Target, a bacterial four-helix bundle protein: MFEVGVDELGSSAMSREHAAKTAKEVKTYRDLITWRCAMDCAEEVLRLTDENGLSRKFWLVDQIQRAVASIAANIAEGHDGQFSKRMYLKHLFIARGSLAETLTFLELAVRRKYINKEVGRTLWKQLQKSGRLINGLIRSLAAKKAA

Starting antibody Fv (numbered sequentially along each chain, with H: for heavy, L: for light and no prefix for target residues): VH: EVQLQESGPSLVKPSQTLSLTCSVTGDSITDGAWSWIRKFPGNKLEYMGYIYDDGDTYYHPSLKSRISITRDTSKNQYYLQLNSVTTEDTATYYCARIDGDYWGQGTSVTVSS VL: DIVLTQSPATLSVTPGDSVSLSCRASQSVVFFLHWYQQKSHESPRLLIKYAKTLESGIPSRFSGSGSGTDFTLSINSVETEDFGMYFCQQSVERIRTFGGGTKLEIK

Computed backbone of the complex, before any changes:
């Protein structure tokens, strides 16, 4: 059974000043990486729902496809530059919620044996990476106000 | 080979109920999902709703108070009921598999006095 | 609801021309965007699913591109059987919506 959770960019022993510089440089690049990672997750979900015993279980296909798409869609909406920082954070929180929803449906697909465990673990790791990137972006945006 | 066929009346009076049947062969309606779609004069297409493989339904919010989609798995058929029709419901009605790969021929329905 | 705006409304071409049809979404649909063809007195026919994946049996002169809000259907060297209506449709939300269509007609 997969452990559910988003960990861990914060485990690194960086100084606050170095982390702030890294976050600034990586912030622009991480926004692109965050969106790309979410898109990669969505493409993998599409492949899995189109090709396996899962494809005929539309009640689950509908839910997981919609959840995974919401991750990328909310990152894109928040990044578009038309929103304030507060609204950008709001979209990123929605994306994080959609990620948890995607993980839940993925676990159900594995428990029902619609997807084999090894394939499920691979996608689970991609989703966890997407979660870490989203959390890093959230922290970077929130930290700027504290200064 | 999957085939879908609509059947039902071509003329319905305002305030009555429109009832249509979709007969499916070559696939089971207990797999995938099965939809009703209509095309208005002027080429506007609208998803009305669909019935899931587990029998649950989803309806377009604008139709929610007057639409019902049901099925009979022993006949491999699913149904549309649209209550309290008006002339605005005049359209060609299609049944289709949710993937969009198989559609019925369409049935023209006119709502008129 | 996600509004899909197709342009142009009508596109007049000579067989052999290459053409592009546009679909713009009011908010991101990621790549959950599909293209249909509908000829007179026929049912819609799925051409492209998920922005770029050609449906089985569809000629390779059709292709799709785009992601997010801007999508394009391209027809390389239009043939006489290609004239008709073209619709985009999104499936990112439970409320599935179609664009208003582009009519491809002979010049």
């Amino acid at each position: 059974m997969f452990e559910v959770g988003v960990d861990e960019l914060g485990s690194s022993a960086m100084s606050r000043e170095h982390a702030a510089k890294t976050a600034k440089e990586v912030k622009t690049y991480r926004d692109l990486i965050t969106w790309r990672c979410a898109m990669d997750c969505a493409e993998e979900v599409l492949r899995l729902t189109d090709e396996n015993g899962l494809s005929r279980k539309f009640w689950l296909v509908d839910q997981i496809q919609r959840a995974v798409a919401s991750i990328a869609a909310n990152i894109a909406e928040g990044h578009d530059g038309q929103f304030s920082k507060r609204m950008y954070l709001k979209h990123l929180f929605i994306a994080r919620g959609s990620l948890a929803e995607t993980l839940t449906f993925l676990e159900l697909a594995v428990r029902r044996k619609y997807i084999n465990k090894e394939v499920g673990r691979t996608l689970w790791k991609q989703l966890q990476k997407s979660g870490r990137l989203i959390n890093g972006l959230i922290r970077s945006l929130a930290a700027k106000k504290a200064a | 080979e999957v085939q879908l066929q609509e059947s039902g009346p071509s003329l319905v009076k305002p305030s009555q109920t429109l009832s249509l049947t979709c007969s499916v062969t070559g696939d089971s309606i207990t797999d995938g999902a099965w939809s009703w779609i209509r095309k208005f004069p002027g080429n506007k297409l609208e998803y009305m709703g669909y019935i899931y493989d587990d029998g649950d339904t989803y309806y377009h919010p604008s139709l929610k108070s007057r639409i019902s989609i049901t099925r009979d798995t022993s006949k491999n058929q699913y149904y549309l009921q649209l209550n309290s029709v008006t002339t605005e419901d005049t359209a060609t009605y299609y049944c289709a598999r949710i993937d969009g790969d198989y559609w019925g021929q369409g049935t023209s329905v006119t709502v008129s006095s | 609801d996600i509004v899909l705006t197709q342009s142009p409304a009508t596109l007049s071409v000579t067989p052999g021309d290459s053409v592009s049809l546009s679909c713009r979404a009011s908010q991101s649909v990621v790549f959950f965007l599909h293209w249909y063809q509908q000829k007179s007195h026929e049912s819609p026919r799925l051409l492209i699913k998920y922005a770029k994946t050609l449906e089985s049996g569809i000629p390779s002169r059709f292709s799709g591109s785009g992601s997010g809000t801007d999508f394009t259907l391209s027809i390389n060297s239009v043939e006489t059987e290609d004239f008709g209506m073209y619709f985009c449709q999104q499936s990112v939300e439970r409320i599935r919506t179609f664009g208003g269509g582009t009519k491809l007609e002979i010049k």

All structures and binding outcomes are computed rather than measured, and reflect how a structure prediction model rates each mutant's interface.

## Mutant 1

H:I98F/L:V30I greatly underperforms the starting design in silico. In the parent, H:I98 rests against target F58, and L:V30 fits among M39, A69, A72 and A73. The mutant cannot be placed reliably on the target. Both changes add bulk and may crowd these hydrophobic contacts, but their effects are not separated.

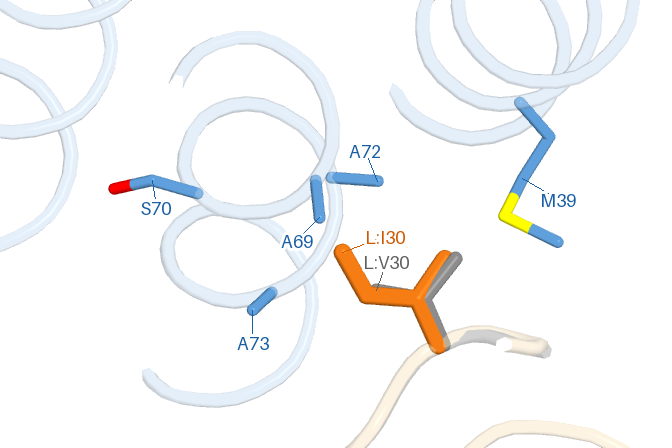
L:V30I overlaid on the parent's pose near M39, A69, A72 and A73, with the old side chain gray, the new one orange and target residues blue. These views use one predicted model apiece and draw its polar contacts as dashes; the description keeps to bonds found in a majority of the models.

## Mutant 2

H:D54N/L:V92S is computed to be highly favorable and becomes the parent. H:D54 only grazes W59, whereas the asparagine lies against it. Position L:92 stays in marginal contact with R66 and A69, and elsewhere L:R96 gains a salt bridge to D62. A neutral amide may suit the tryptophan ring better than a carboxylate does, although either change could account for the gain.

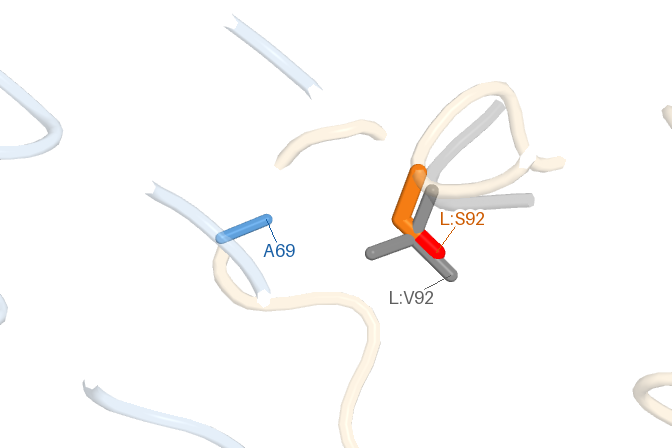
L:V92S beside target A69.

## Mutant 3

L:Y50G is disfavored by the calculation and is not kept. The tyrosine leans on L46, which glycine hardly reaches. Removing the side chain probably leaves this hydrophobic part of the target helix poorly covered.

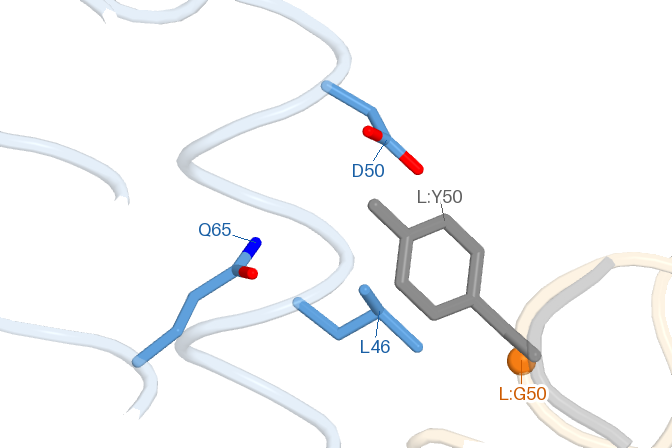
L:Y50G with target L46, D50 and Q65.

## Mutant 4

H:D31N/L:Y50T/L:R96Y is about level with the parent by the score, and the parent is retained. All three positions keep their partners: H:N31 contacts R56, L:T50 contacts L46, and L:Y96 replaces the salt bridge to D62 with a hydrogen bond. These preserved contacts may explain the tolerance, though opposing effects could also cancel.

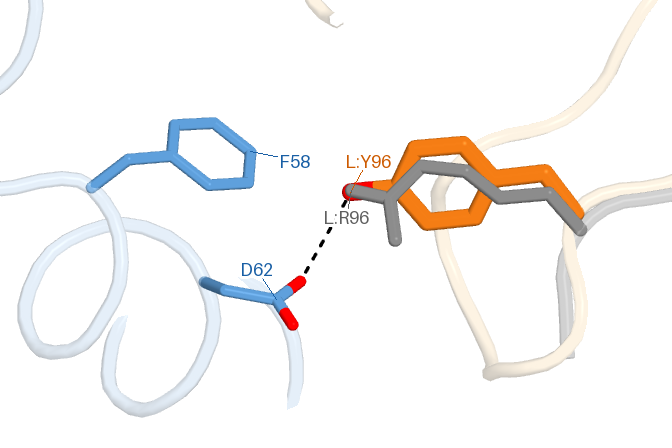
L:R96Y near target F58 and D62.

## Mutant 5

H:D53S/L:Y50I/L:R96V is expected to be a much weaker binder and is discarded. In the parent, H:D53 contacts K57 and hydrogen-bonds to the backbone of F58 and W59, L:Y50 covers L46, and L:R96 pairs with D62. The mutant's binding mode is uncertain. Valine cannot form a salt bridge and serine is a poor stand-in for a carboxylate, so lost polar anchoring is a plausible cause.

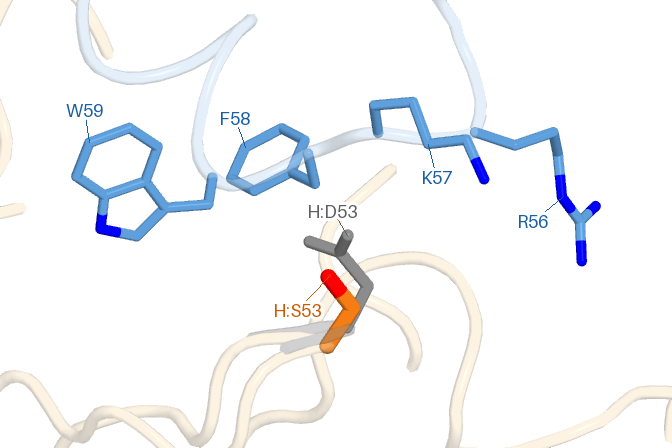
H:D53S superimposed on the parent's pose, with target R56, K57, F58 and W59.

## Mutant 6

The calculation strongly disfavors H:D27Q/H:A33W, and the parent stands. H:D27 forms a salt bridge with R56, and the small H:A33 sits against F58. No dependable complex emerges for the mutant. Loss of the charge pair, crowding by tryptophan, or both may be responsible.

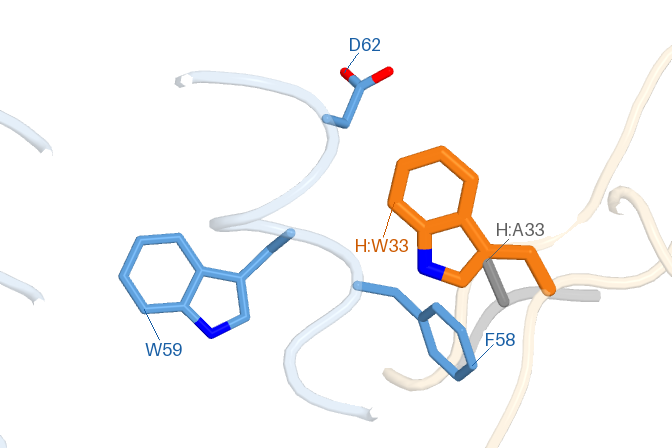
H:A33W with target F58, W59 and D62.

## Mutant 7

H:N54V/L:Y50E is far inferior by the score and is dropped. The binder shifts on the target: H:V54 loses steady contact with W59, and L:E50 leaves L46 and only brushes A73. H:Y52 also loses its hydrogen bond and packing with D62, and H:D53 parts from K57. A charge beside the nonpolar L46 may promote this rearrangement, but the valine could contribute too.

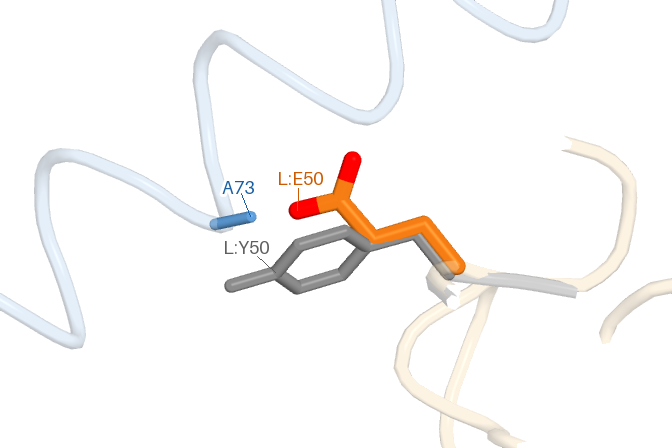
L:Y50E near target A73, with the parent overlaid on the new pose.

## Mutant 8

H:Y52R/L:F32L/L:E93Q underperforms by a wide margin in silico and is not adopted. The parent's H:Y52 lies against F58, W59 and D62 and hydrogen-bonds to D62. L:F32 meets Q65 and A69, while L:E93 is at the fringe of R66. The mutant's placement is too uncertain to interpret, but removing two interface rings at once is a likely cost.

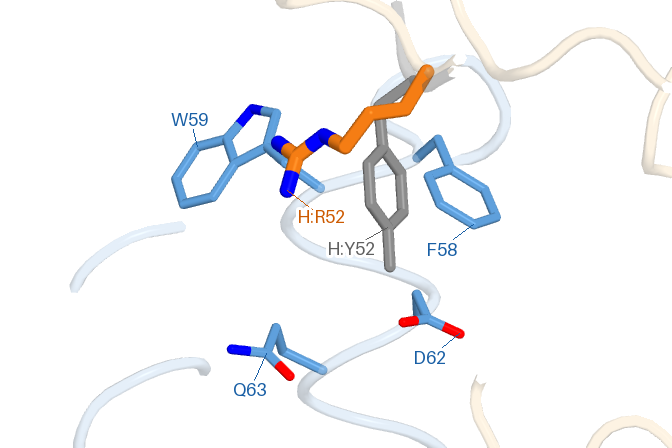
H:Y52R with target F58, W59, D62 and Q63.

## Mutant 9

H:D53Q is computed to be highly unfavorable, leaving the parent in place. The aspartate hydrogen-bonds to the backbone of F58 and W59, where a target loop enters a helix, and this change alone leaves the model unable to settle on a complex. A short carboxylate is well suited to the free backbone NH groups at a helix start. The longer, neutral glutamine probably cannot reproduce that fit.

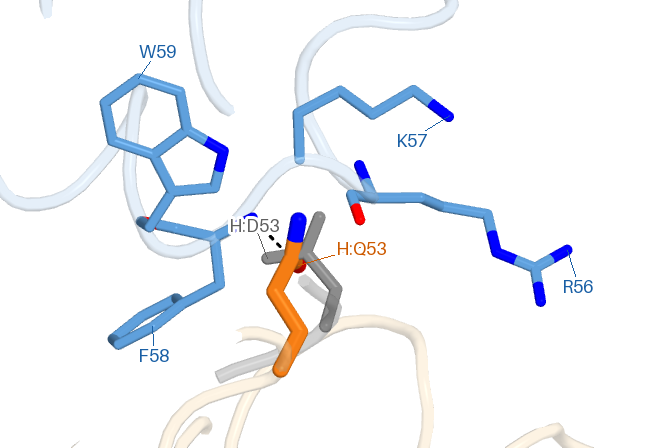
H:D53Q beside target R56, K57, F58 and W59.

## Mutant 10

L:T53Q outperforms the parent in silico and is carried forward. Threonine makes no consistent contact with the target, whereas glutamine just reaches L46. The longer side chain may extend the rim of the interface, although so light a contact explains the gain only in part.

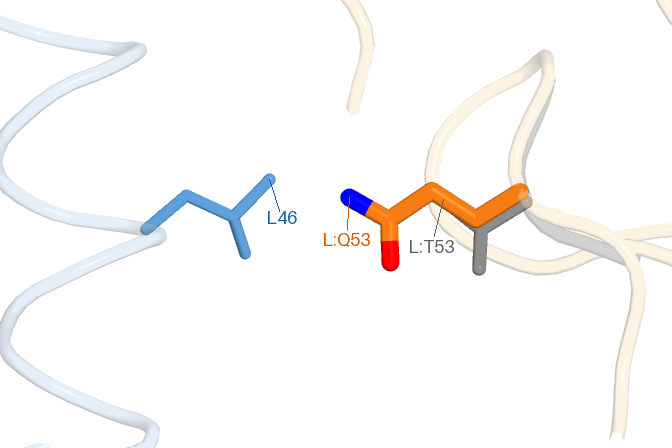
L:T53Q beside target L46.

## Mutant 11

H:I29V/H:R97S/H:D99T is favored by the calculation and becomes the parent. H:R97 holds a positive charge close to R56, while serine has no lasting target contact. H:T99 newly skims F58, and position H:29 stays off the interface. Elsewhere, H:D31 trades its packing with R56 for a backbone hydrogen bond, and H:G32 loses its own bond to that residue. H:D53 gains contact with F58, and L:Q27 with E77. Relief of charge repulsion is a reasonable explanation, but H:R97S is not tested alone.

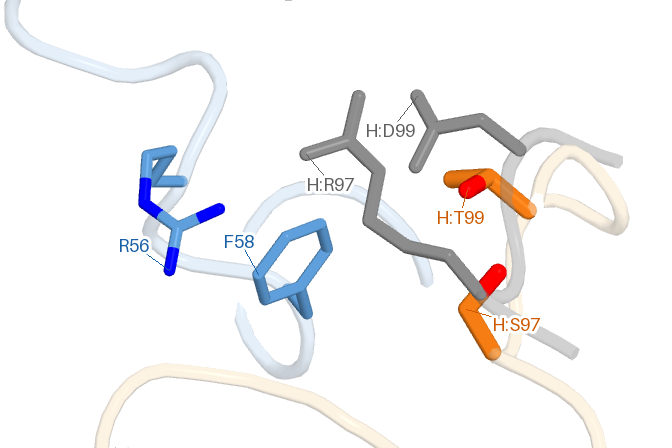
H:R97S and H:D99T with target R56 and F58.

## Mutant 12

L:Y50D is expected to be a weaker binder and is not kept. In the current parent, L:Y50 contacts both L46 and Q65 and hydrogen-bonds to Q65. Aspartate retains only L46, and L:Q27 loses E77. The short, charged side chain seems unable to span both partners and is a poor match for leucine.

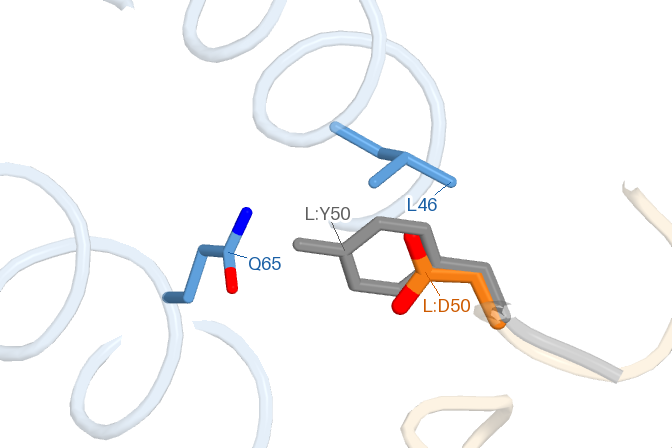
L:Y50D with target L46 and Q65.

## Mutant 13

By the score, H:Y52N is inferior to the parent, which is retained. Asparagine keeps the W59 contact and the hydrogen bond to D62, but gives up packing against F58 and D62. H:Y50 now engages D62 and H:D53 meets W59, while H:D53 loses K57 and H:D56 loses its hydrogen bond and packing with W59. Since the bond to D62 survives, the tyrosine's value appears to lie at least partly in its ring.

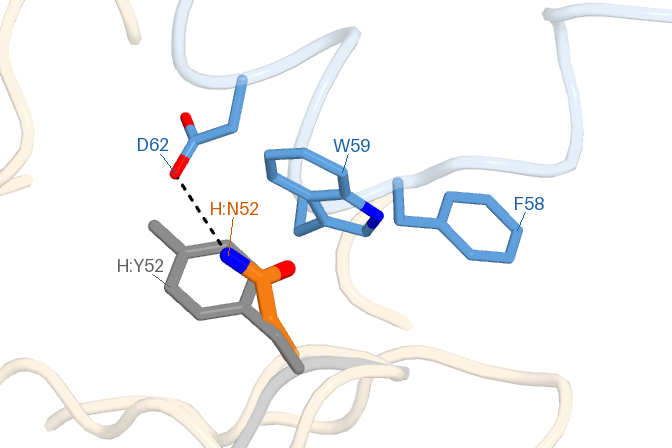
H:Y52N near target F58, W59 and D62, with the parent overlaid on the new pose.

## Mutant 14

L:F32N/L:Y50H/L:R94W is computed to be unfavorable and is set aside. L:N32 only grazes Q65 and A69, which phenylalanine covers. L:H50 keeps the L46 contact and the hydrogen bond to Q65, and L:W94 removes a like charge near R66 while contacting both it and Q63. L:F31 gains A69 and L:S91 gains a backbone hydrogen bond with R66, but H:D56 loses W59 and L:Q27 loses E77. Reduced aromatic packing may outweigh the gains, though no single change can be blamed.

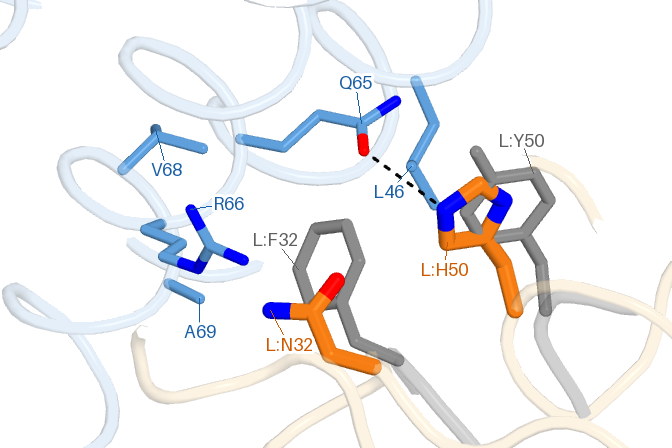
L:Y50H and L:F32N with target L46, Q65, R66, V68 and A69.

## Mutant 15

H:D53L is strongly disfavored by the calculation and is discarded. The parent's aspartate contacts K57 and F58 and bonds to the backbone of F58 and W59, whereas the mutant has no well-defined placement. Leucine is similarly branched but cannot accept hydrogen bonds. Together with H:D53Q, this suggests that the site needs the aspartate's particular charge and geometry.

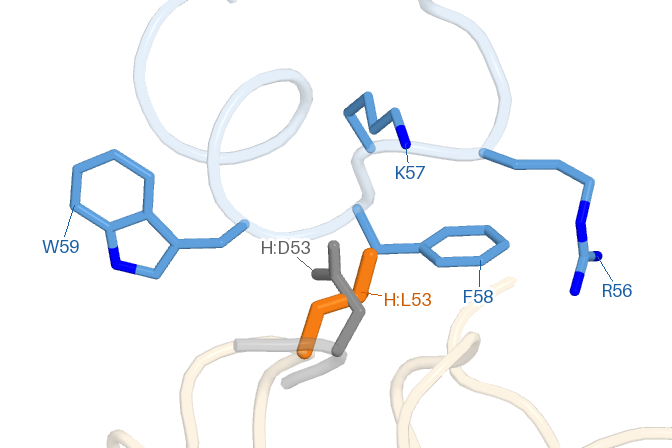
H:D53L superimposed on the parent's pose, with target R56, K57, F58 and W59.

## Final design and target preferences

Mutant 11 is the best design overall and is expected to be a much stronger binder than the start. It carries H:I29V/H:D54N/H:R97S/H:D99T/L:T53Q/L:V92S, and its interface is predicted with confidence.

Final sequence: VH: EVQLQESGPSLVKPSQTLSLTCSVTGDSVTDGAWSWIRKFPGNKLEYMGYIYDNGDTYYHPSLKSRISITRDTSKNQYYLQLNSVTTEDTATYYCASITGDYWGQGTSVTVSS VL: DIVLTQSPATLSVTPGDSVSLSCRASQSVVFFLHWYQQKSHESPRLLIKYAKQLESGIPSRFSGSGSGTDFTLSINSVETEDFGMYFCQQSSERIRTFGGGTKLEIK

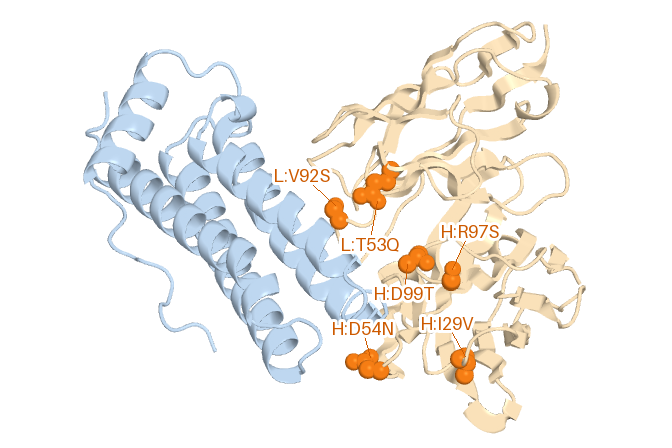
The final complex, with the target pale blue, the binder pale orange and side chains that differ from the start as orange spheres.

Around target R56 to D62, the predictions favor precise polar contacts combined with aromatic packing. The clearest preferences are aspartate at H:53 for the F58 and W59 backbone, and tyrosine at H:52 against F58, W59 and D62. Evidence from combined changes supports a neutral asparagine at H:54 beside W59, an acid at H:27 facing R56, a small residue at H:33 and an uncharged one at H:97. At L:96, it supports a side chain able to bond to D62.

On the helical surface around M39, L46, Q65 and A69, the light chain carries the interface through L:V30, L:F31, L:F32 and L:Y50, although L:F31 is never varied. The predictions favor keeping this largely hydrophobic cover, with glutamine at L:53 on its edge. Threonine at L:50 is tolerated in one combination, but glycine and aspartate are disfavored. More tentatively, they argue against added bulk at snug contacts, positive charge near R56, and replacing interface rings with smaller side chains.